Student: The target is a TIGR02391 family protein from Streptomyces, possibly just one domain of it.

Target sequence: MLGTAARVAEQPDRGSASGHLRRAYTAAYALHPEPGRAYSEAIKAVECAAHATVEPNNTKATLGTMLTQLRQHPGQWVVALPGTTGVEGENVVYAMASLLWKGQTSRHGAQQPTREETADEARMAVDLATSLVRWFADGAVRRR

Starting minibinder sequence: MSEYDEIFEDIAKRLKMLDPRVEARRYEKDGDFIFEFTLPKDESNKAKLMIAAAAAHLINGKPRASLEVEETPDRTILRIILFKKSN

This is the structural model for those sequences.
Amino acid sequence: MLGTAARVAEQPDRGSASGHLRRAYTAAYALHPEPGRAYSEAIKAVECAAHATVEPNNTKATLGTMLTQLRQHPGQWVVALPGTTGVEGENVVYAMASLLWKGQTSRHGAQQPTREETADEARMAVDLATSLVRWFADGAVRRR
Amino acid sequence: MSEYDEIFEDIAKRLKMLDPRVEARRYEKDGDFIFEFTLPKDESNKAKLMIAAAAAHLINGKPRASLEVEETPDRTILRIILFKKSN
Repeated sequence: MLGTAARVAEQPDRGSASGHLRRAYTAAYALHPEPGRAYSEAIKAVECAAHATVEPNNTKATLGTMLTQLRQHPGQWVVALPGTTGVEGENVVYAMASLLWKGQTSRHGAQQPTREETADEARMAVDLATSLVRWFADGAVRRR
Repeated sequence: MSEYDEIFEDIAKRLKMLDPRVEARRYEKDGDFIFEFTLPKDESNKAKLMIAAAAAHLINGKPRASLEVEETPDRTILRIILFKKSN
């Protein structure tokens, strides 16, 4: 019997991003949502997608450290989002990633919302993360 | 009523359900349409996330769009800008 070791095709550079994003969607949209998991996976997806562009030499990079890079190096980024480019695009990417990052931190001290409100928040975070992942994966954000 | 009016009303309605203290208005400036949301300073990030997610969907949906964030001592203002269409 000929054994075939099929090479498992690695997903593109964004494979870990894809896996995290799928887990985020599953957690956010399941019949019994897991909003905390959904939010955490959404952030990890963005981290994986942005890592090669923003902090390729930091294996411990987080969205927080990458936000610092984006803020400290204005003008070093070429941004071409579908609806906006240049400095406006840099500002959009920074603002959205910052809101996502700060939202994770806020959840530890947040008031106890209803289950539906918590799930809606996580879905918004997953939706936002989906756009950020897409933009980084498509090369809409590059370093000059 | 423009298609943007319906989009604005949907966003504003959903935001008010999350936090009724959110103030929402729309206006035109230099041919651009502006959706402006004013949040109390003690607002958690959930309303901001919804506005950002809506802006990202608009950017990806191919109206020319962007997002501005203005922090003042008293409030946070987020603006979704829908740029004037060419032709």

What is the site like?

Tutor: It is mostly helical, with a hydrophobic patch that includes the target's Met96, Leu99, Met124, Leu128 and Trp135, plus a loop around Gly83. The binder lays its second helix across it. No one has measured binding here, so every structure and outcome comes from prediction. Each mutant is compared with the template, the best design so far.

Student: What does I59V do in that second helix?

Tutor: Computed binding goes down. The binder's Ile59 rests against the target's Leu81, Pro82 and Trp135. Valine, a carbon shorter, loses Pro82, though its backbone gains a hydrogen bond with the target's Gly83. The fuller side chain seems to suit this hydrophobic corner.

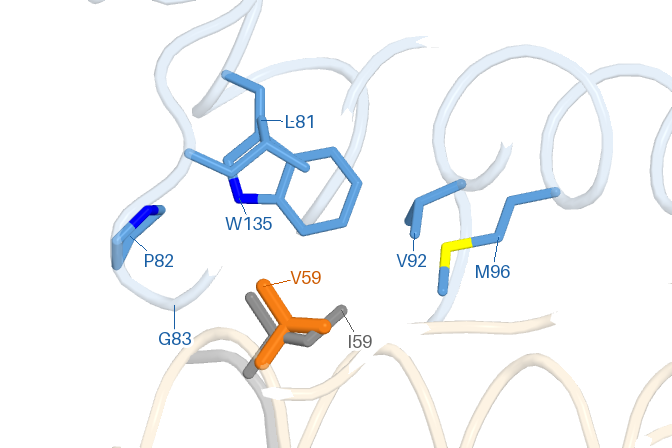
I59V near the target's Leu81, Pro82 and Trp135, with the old side chain gray, the new one orange and target residues blue. In every panel, a dashed line is a polar contact in that particular model; only those that persist from model to model count as bonds in the text.

Student: And L49A, earlier in the helix?

Tutor: It is predicted to be very damaging. The binder's Leu49 nestles against the target's Tyr39, Leu99 and Leu100, and with alanine the binder has no reliable placement. A lone methyl group probably cannot replace that hydrophobic anchor.

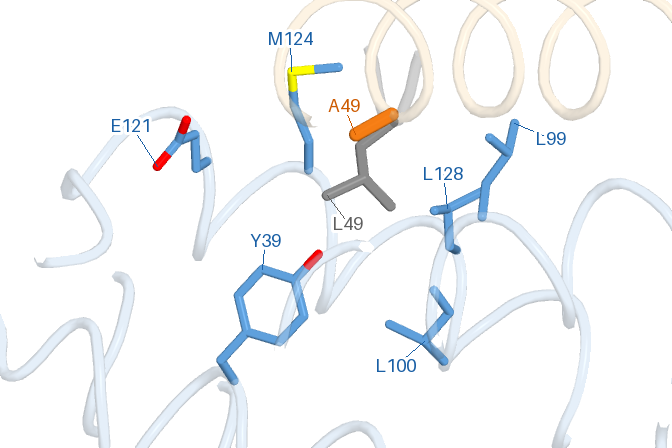
L49A with the target's Tyr39, Leu99 and Leu100.

Student: What about A52V, a turn further along?

Tutor: The modelled interaction gets much weaker. The binder's Ala52 lies against the target's Leu128, whereas valine meets Met96 and Leu99. The binder's Asn45 also loses its hydrogen bond to the target's Leu99 backbone, suggesting that the added bulk shifts the helix.

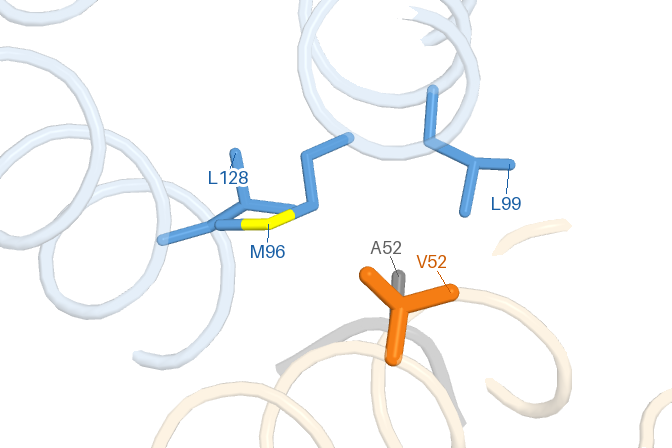
A52V among the target's Met96, Leu99 and Leu128.

Student: How does A52G/I59V fare?

Tutor: It ranks lower. The binder's Gly52 only grazes the target's Met96, Leu99 and Leu128, and Val59 trades the target's Pro82 for Val92. Glycine offers little surface and can loosen a helix, but I59V is unfavorable alone, so glycine's share is unclear.

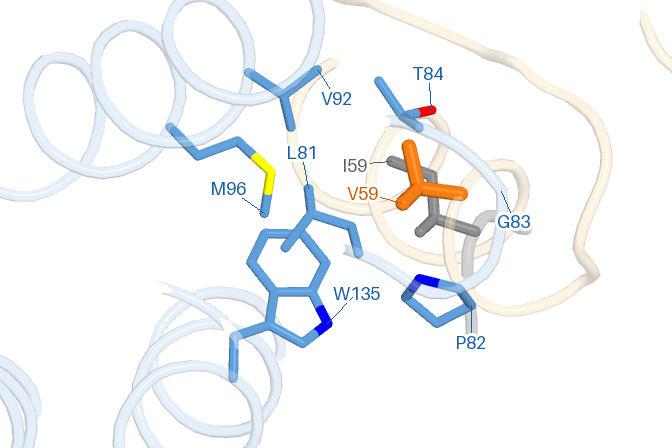
I59V from A52G/I59V, near the target's Leu81, Val92 and Trp135.

Student: What happens with S66K, on the third strand?

Tutor: Computed binding drops sharply. The binder's Ser66 brushes the target's Thr84 and Val92, while lysine lies against Glu88. Opposite charges might be expected to help, but no salt bridge appears, and the contacts do not explain so large a loss.

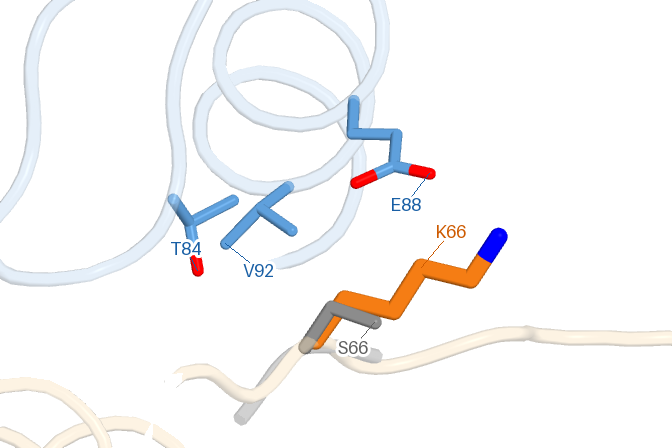
S66K beside the target's Thr84, Glu88 and Val92.

Student: And I59Y/R64E, in the second helix and the following loop?

Tutor: This mutant is far inferior by the score, with no dependable binding arrangement. Tyrosine may crowd the corner by the target's Leu81 and Trp135. Replacing the binder's Arg64, which skims the target's Gly83, also reverses a charge. Either could be responsible.

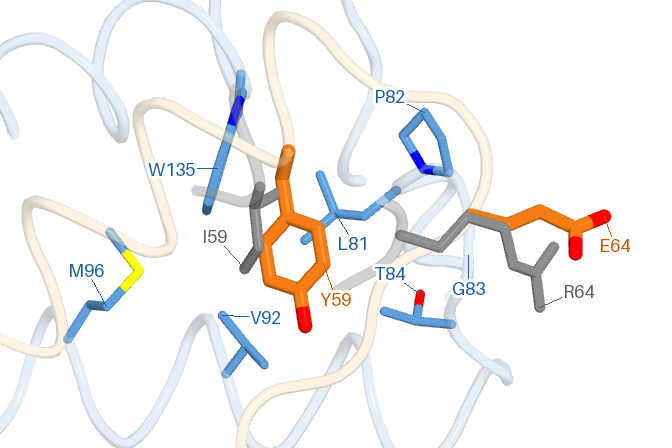
I59Y/R64E with the target's Leu81, Gly83 and Trp135.

Student: What does K62G do in that loop?

Tutor: It is predicted to be advantageous, and becomes the template. The binder's Lys62 has no consistent partner, while glycine lightly touches the target's Pro82 and Gly83. The binder's Leu49 gains the target's Ala125, and Ile59 exchanges Pro82 for Val92. Glycine's backbone freedom may let the loop settle more comfortably.

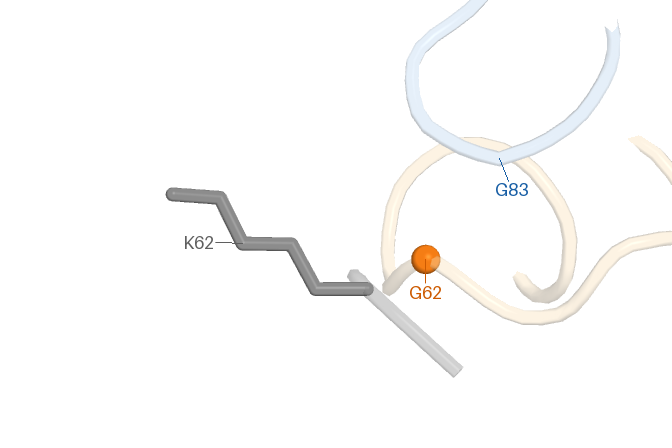
K62G near the target's Gly83.

Student: How about I59T/A65M, in the second helix and third strand?

Tutor: The modelled interaction weakens greatly, and the binder's position becomes uncertain. Threonine brings a hydroxyl to the target's hydrophobic Leu81, Val92 and Trp135. Methionine adds bulk where the backbone of the binder's Ala65 hydrogen-bonds to the target's Thr84. Their effects cannot be separated.

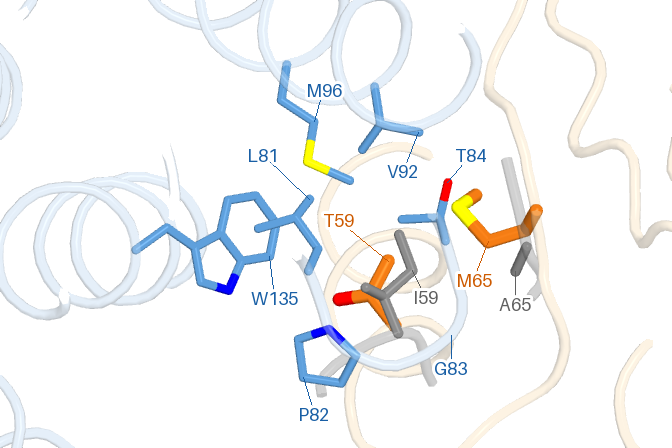
I59T/A65M near the target's Leu81, Thr84, Val92 and Trp135.

Student: What about K46L, near the start of the second helix?

Tutor: Computed binding goes up, and the mutation joins K62G in the template. The binder's Lys46 lies against the target's Glu121, while leucine covers Asp120, Glu121 and Met124. Despite the acidic neighbors, nonpolar contact with methionine and the acids' carbon stems apparently matters more than positive charge.

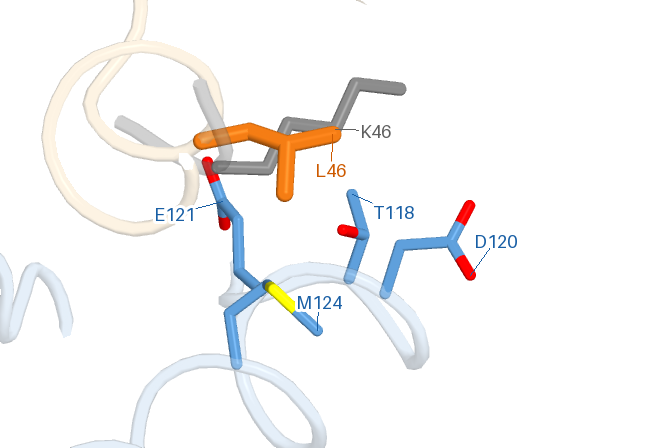
K46L with the target's Asp120, Glu121 and Met124.

Student: And L46I/A53G, both in that helix?

Tutor: It ranks much lower. The binder's Ile46 exchanges the target's Asp120 for Glu117. The binder's Ala53 grazes the target's Met124, Asp127 and Leu128, but glycine only skims Leu128. Both replacements favor helices less, which may contribute, though neither is tested alone.

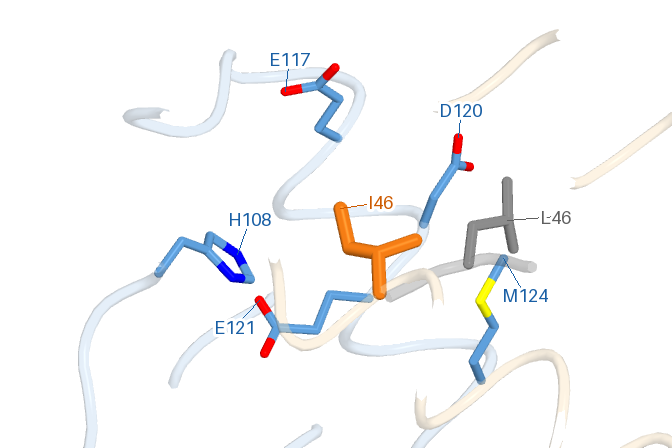
L46I from L46I/A53G, beside the target's Glu117, Asp120, Glu121 and Met124.

Student: What does F83Y do, in the binder's tail?

Tutor: It is predicted to be tolerated, with no real gain, so the template stays. Either ring leans on the target's Glu88, and the added hydroxyl finds no hydrogen bond across the interface.

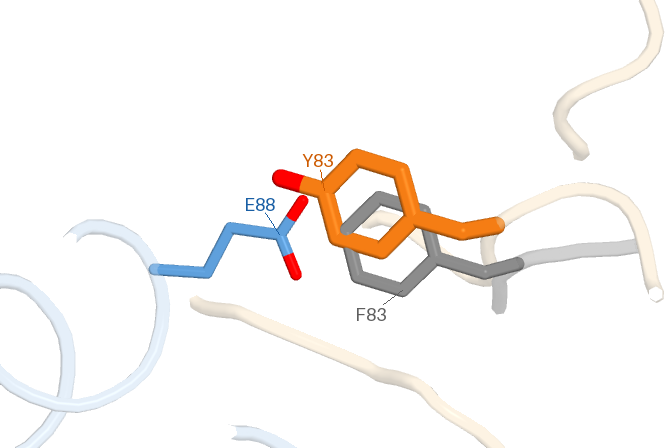
F83Y next to the target's Glu88.

Student: How does K48W fare, in the second helix?

Tutor: Computed binding falls steeply. The binder's Lys48 lies along the target's Leu99, and tryptophan reaches both Leu99 and Lys102. The binder's Glu71 even gains a salt bridge to that Lys102. These contacts do not account for the loss, though the rigid ring may fit awkwardly.

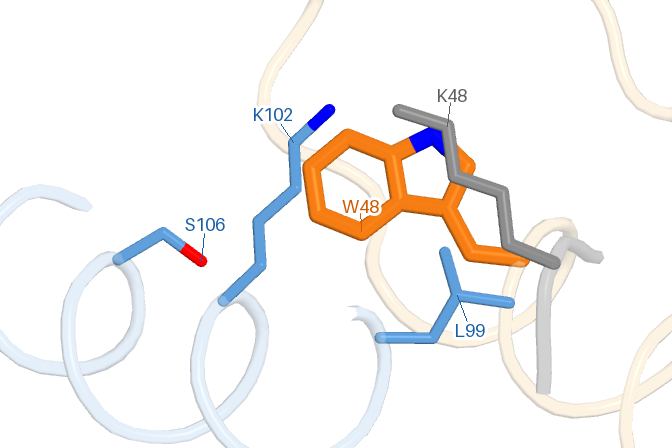
K48W with the target's Leu99, Lys102 and Ser106.

Student: What about A53N/P63V, in that helix and the following loop?

Tutor: It is superior by the score, and both mutations enter the template. Where alanine made only glancing contact, the binder's Asn53 hydrogen-bonds to the backbone of the target's Met124 and Leu128 and fits against Asp127 and Leu128. Val63 brushes the target's Gly83 and Thr84, where proline had no regular partner. The binder's Ile59 and Ser66 also gain hydrogen bonds to the backbone of the target's Gly83 and Glu88, respectively. The amide, a freer loop, or both could explain the gain.

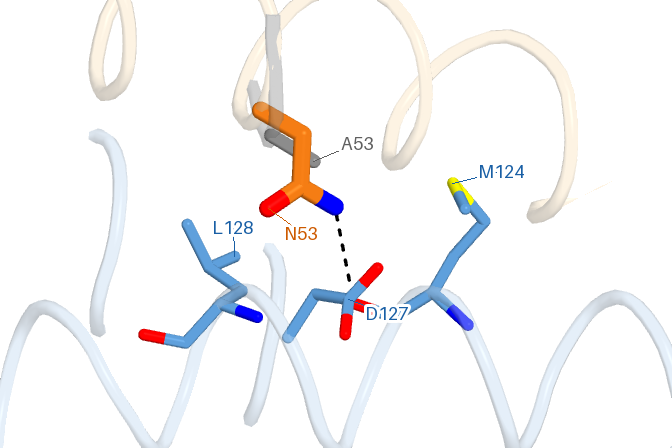
A53N from A53N/P63V, with the target's Met124, Asp127 and Leu128.

Student: What does F83Y do on this template?

Tutor: It ranks about level and is not kept. The ring still rests on the target's Glu88, while the binder's Ser66 loses its hydrogen bond to that residue's backbone at no evident cost.

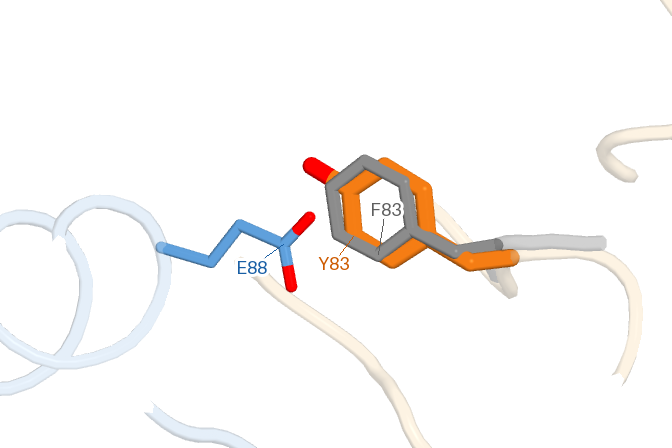
F83Y beside the target's Glu88.

Student: And S86R, further along the tail?

Tutor: Computed binding is essentially unchanged, so serine stays. The binder's Ser86 has no lasting contact, and arginine only just reaches the target's Glu88. The tail may be too mobile to hold a salt bridge.

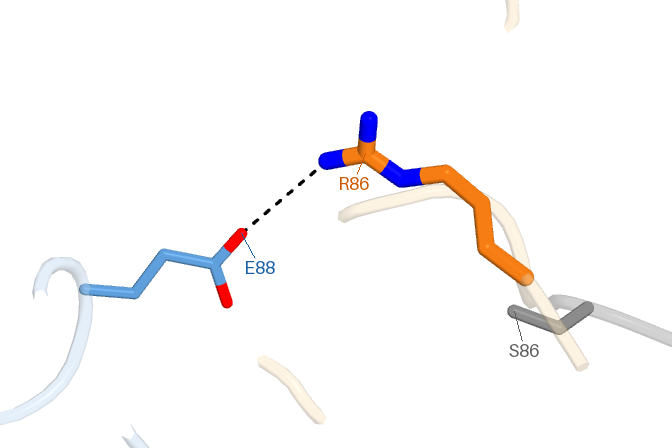
S86R near the target's Glu88.

Student: How about L18V/A54T, in the first and second helices?

Tutor: The pair is predicted to be tolerated, but is not adopted. Neither binder position consistently touches the target, before or after, which probably explains the indifference.

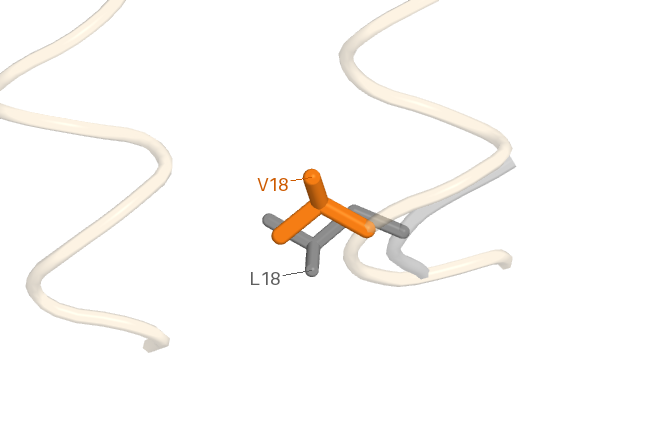
L18V from L18V/A54T, with no target residue close enough to draw.

Student: What happens with A56Q, in the second helix?

Tutor: The modelled interaction gets weaker. Glutamine keeps alanine's contacts with the target's Met96 and Trp135 and adds a hydrogen bond to Ser131. However, the binder's Asn53 loses its contact with the target's Asp127 and its bond to Leu128, and Leu46 loses the target's Met124. The longer side chain seems to unseat its neighbors.

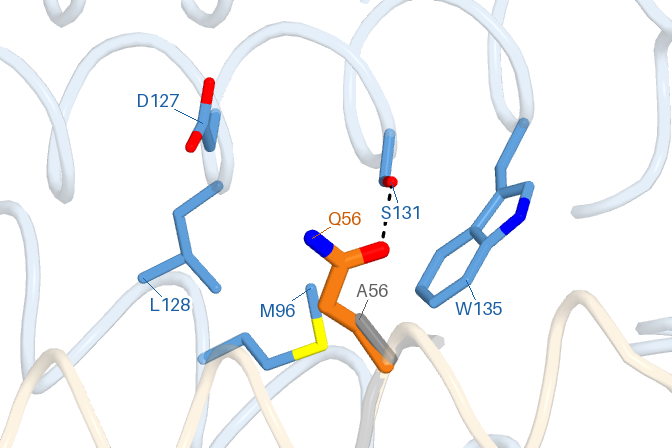
A56Q among the target's Met96, Ser131 and Trp135.

Student: And L78I, on the fourth strand?

Tutor: It ranks much the same, leaving the template unchanged. A faint contact between the binder's Leu78 and the target's Leu99 disappears, while the binder's Leu67 gains the target's Met96. Position 78 appears peripheral.

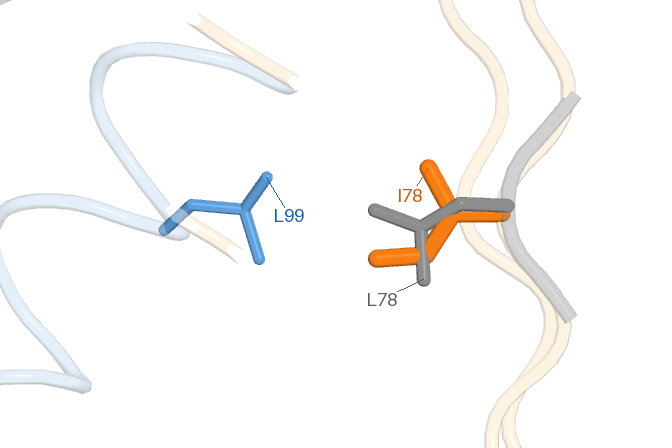
L78I near the target's Leu99.

Student: Which design is best overall?

Tutor: The one carrying K46L/A53N/K62G/P63V, which ranks far higher than the start and has a confidently predicted interface.

Final sequence: MSEYDEIFEDIAKRLKMLDPRVEARRYEKDGDFIFEFTLPKDESNLAKLMIANAAAHLINGGVRASLEVEETPDRTILRIILFKKSN

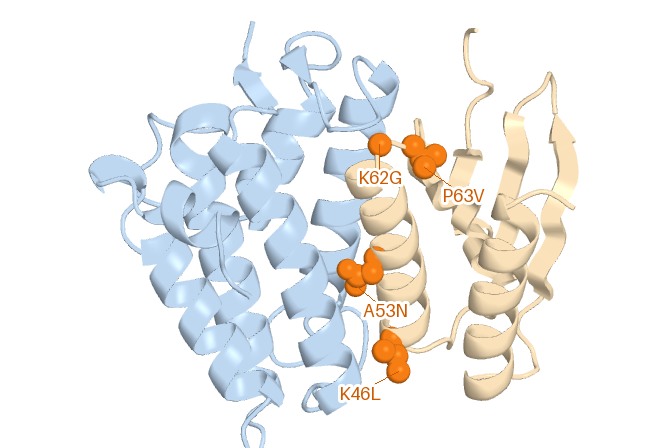
The final complex, with the target pale blue, the binder pale orange and side chains that differ from the start as orange spheres.

Student: So what does this target want from a binder?

Tutor: The predictions favor a closely seated helix with leucines at binder positions 46 and 49, which in the final design cover the target's surface around Glu121 and Met124. They favor small alanines at 52 and 56, against the target's Leu128, Met96 and Trp135, and isoleucine at 59, against its Leu81, Val92 and Trp135.

Polar contacts complete the fit. The binder's Asn53 bonds to the target's backbone, and Asn60, never varied, bonds to the target's Ser131 and Trp135. In the binder's loop, the predictions favor glycine at 62, and Val63 in combination with Asn53.

They argue against shrinking the binder's Leu49 or Ile59, enlarging Ala52 or Ala56, and placing tryptophan at 48 or lysine at 66. An extra contact or a complementary charge is not enough in these models: the side chain also has to suit the space available.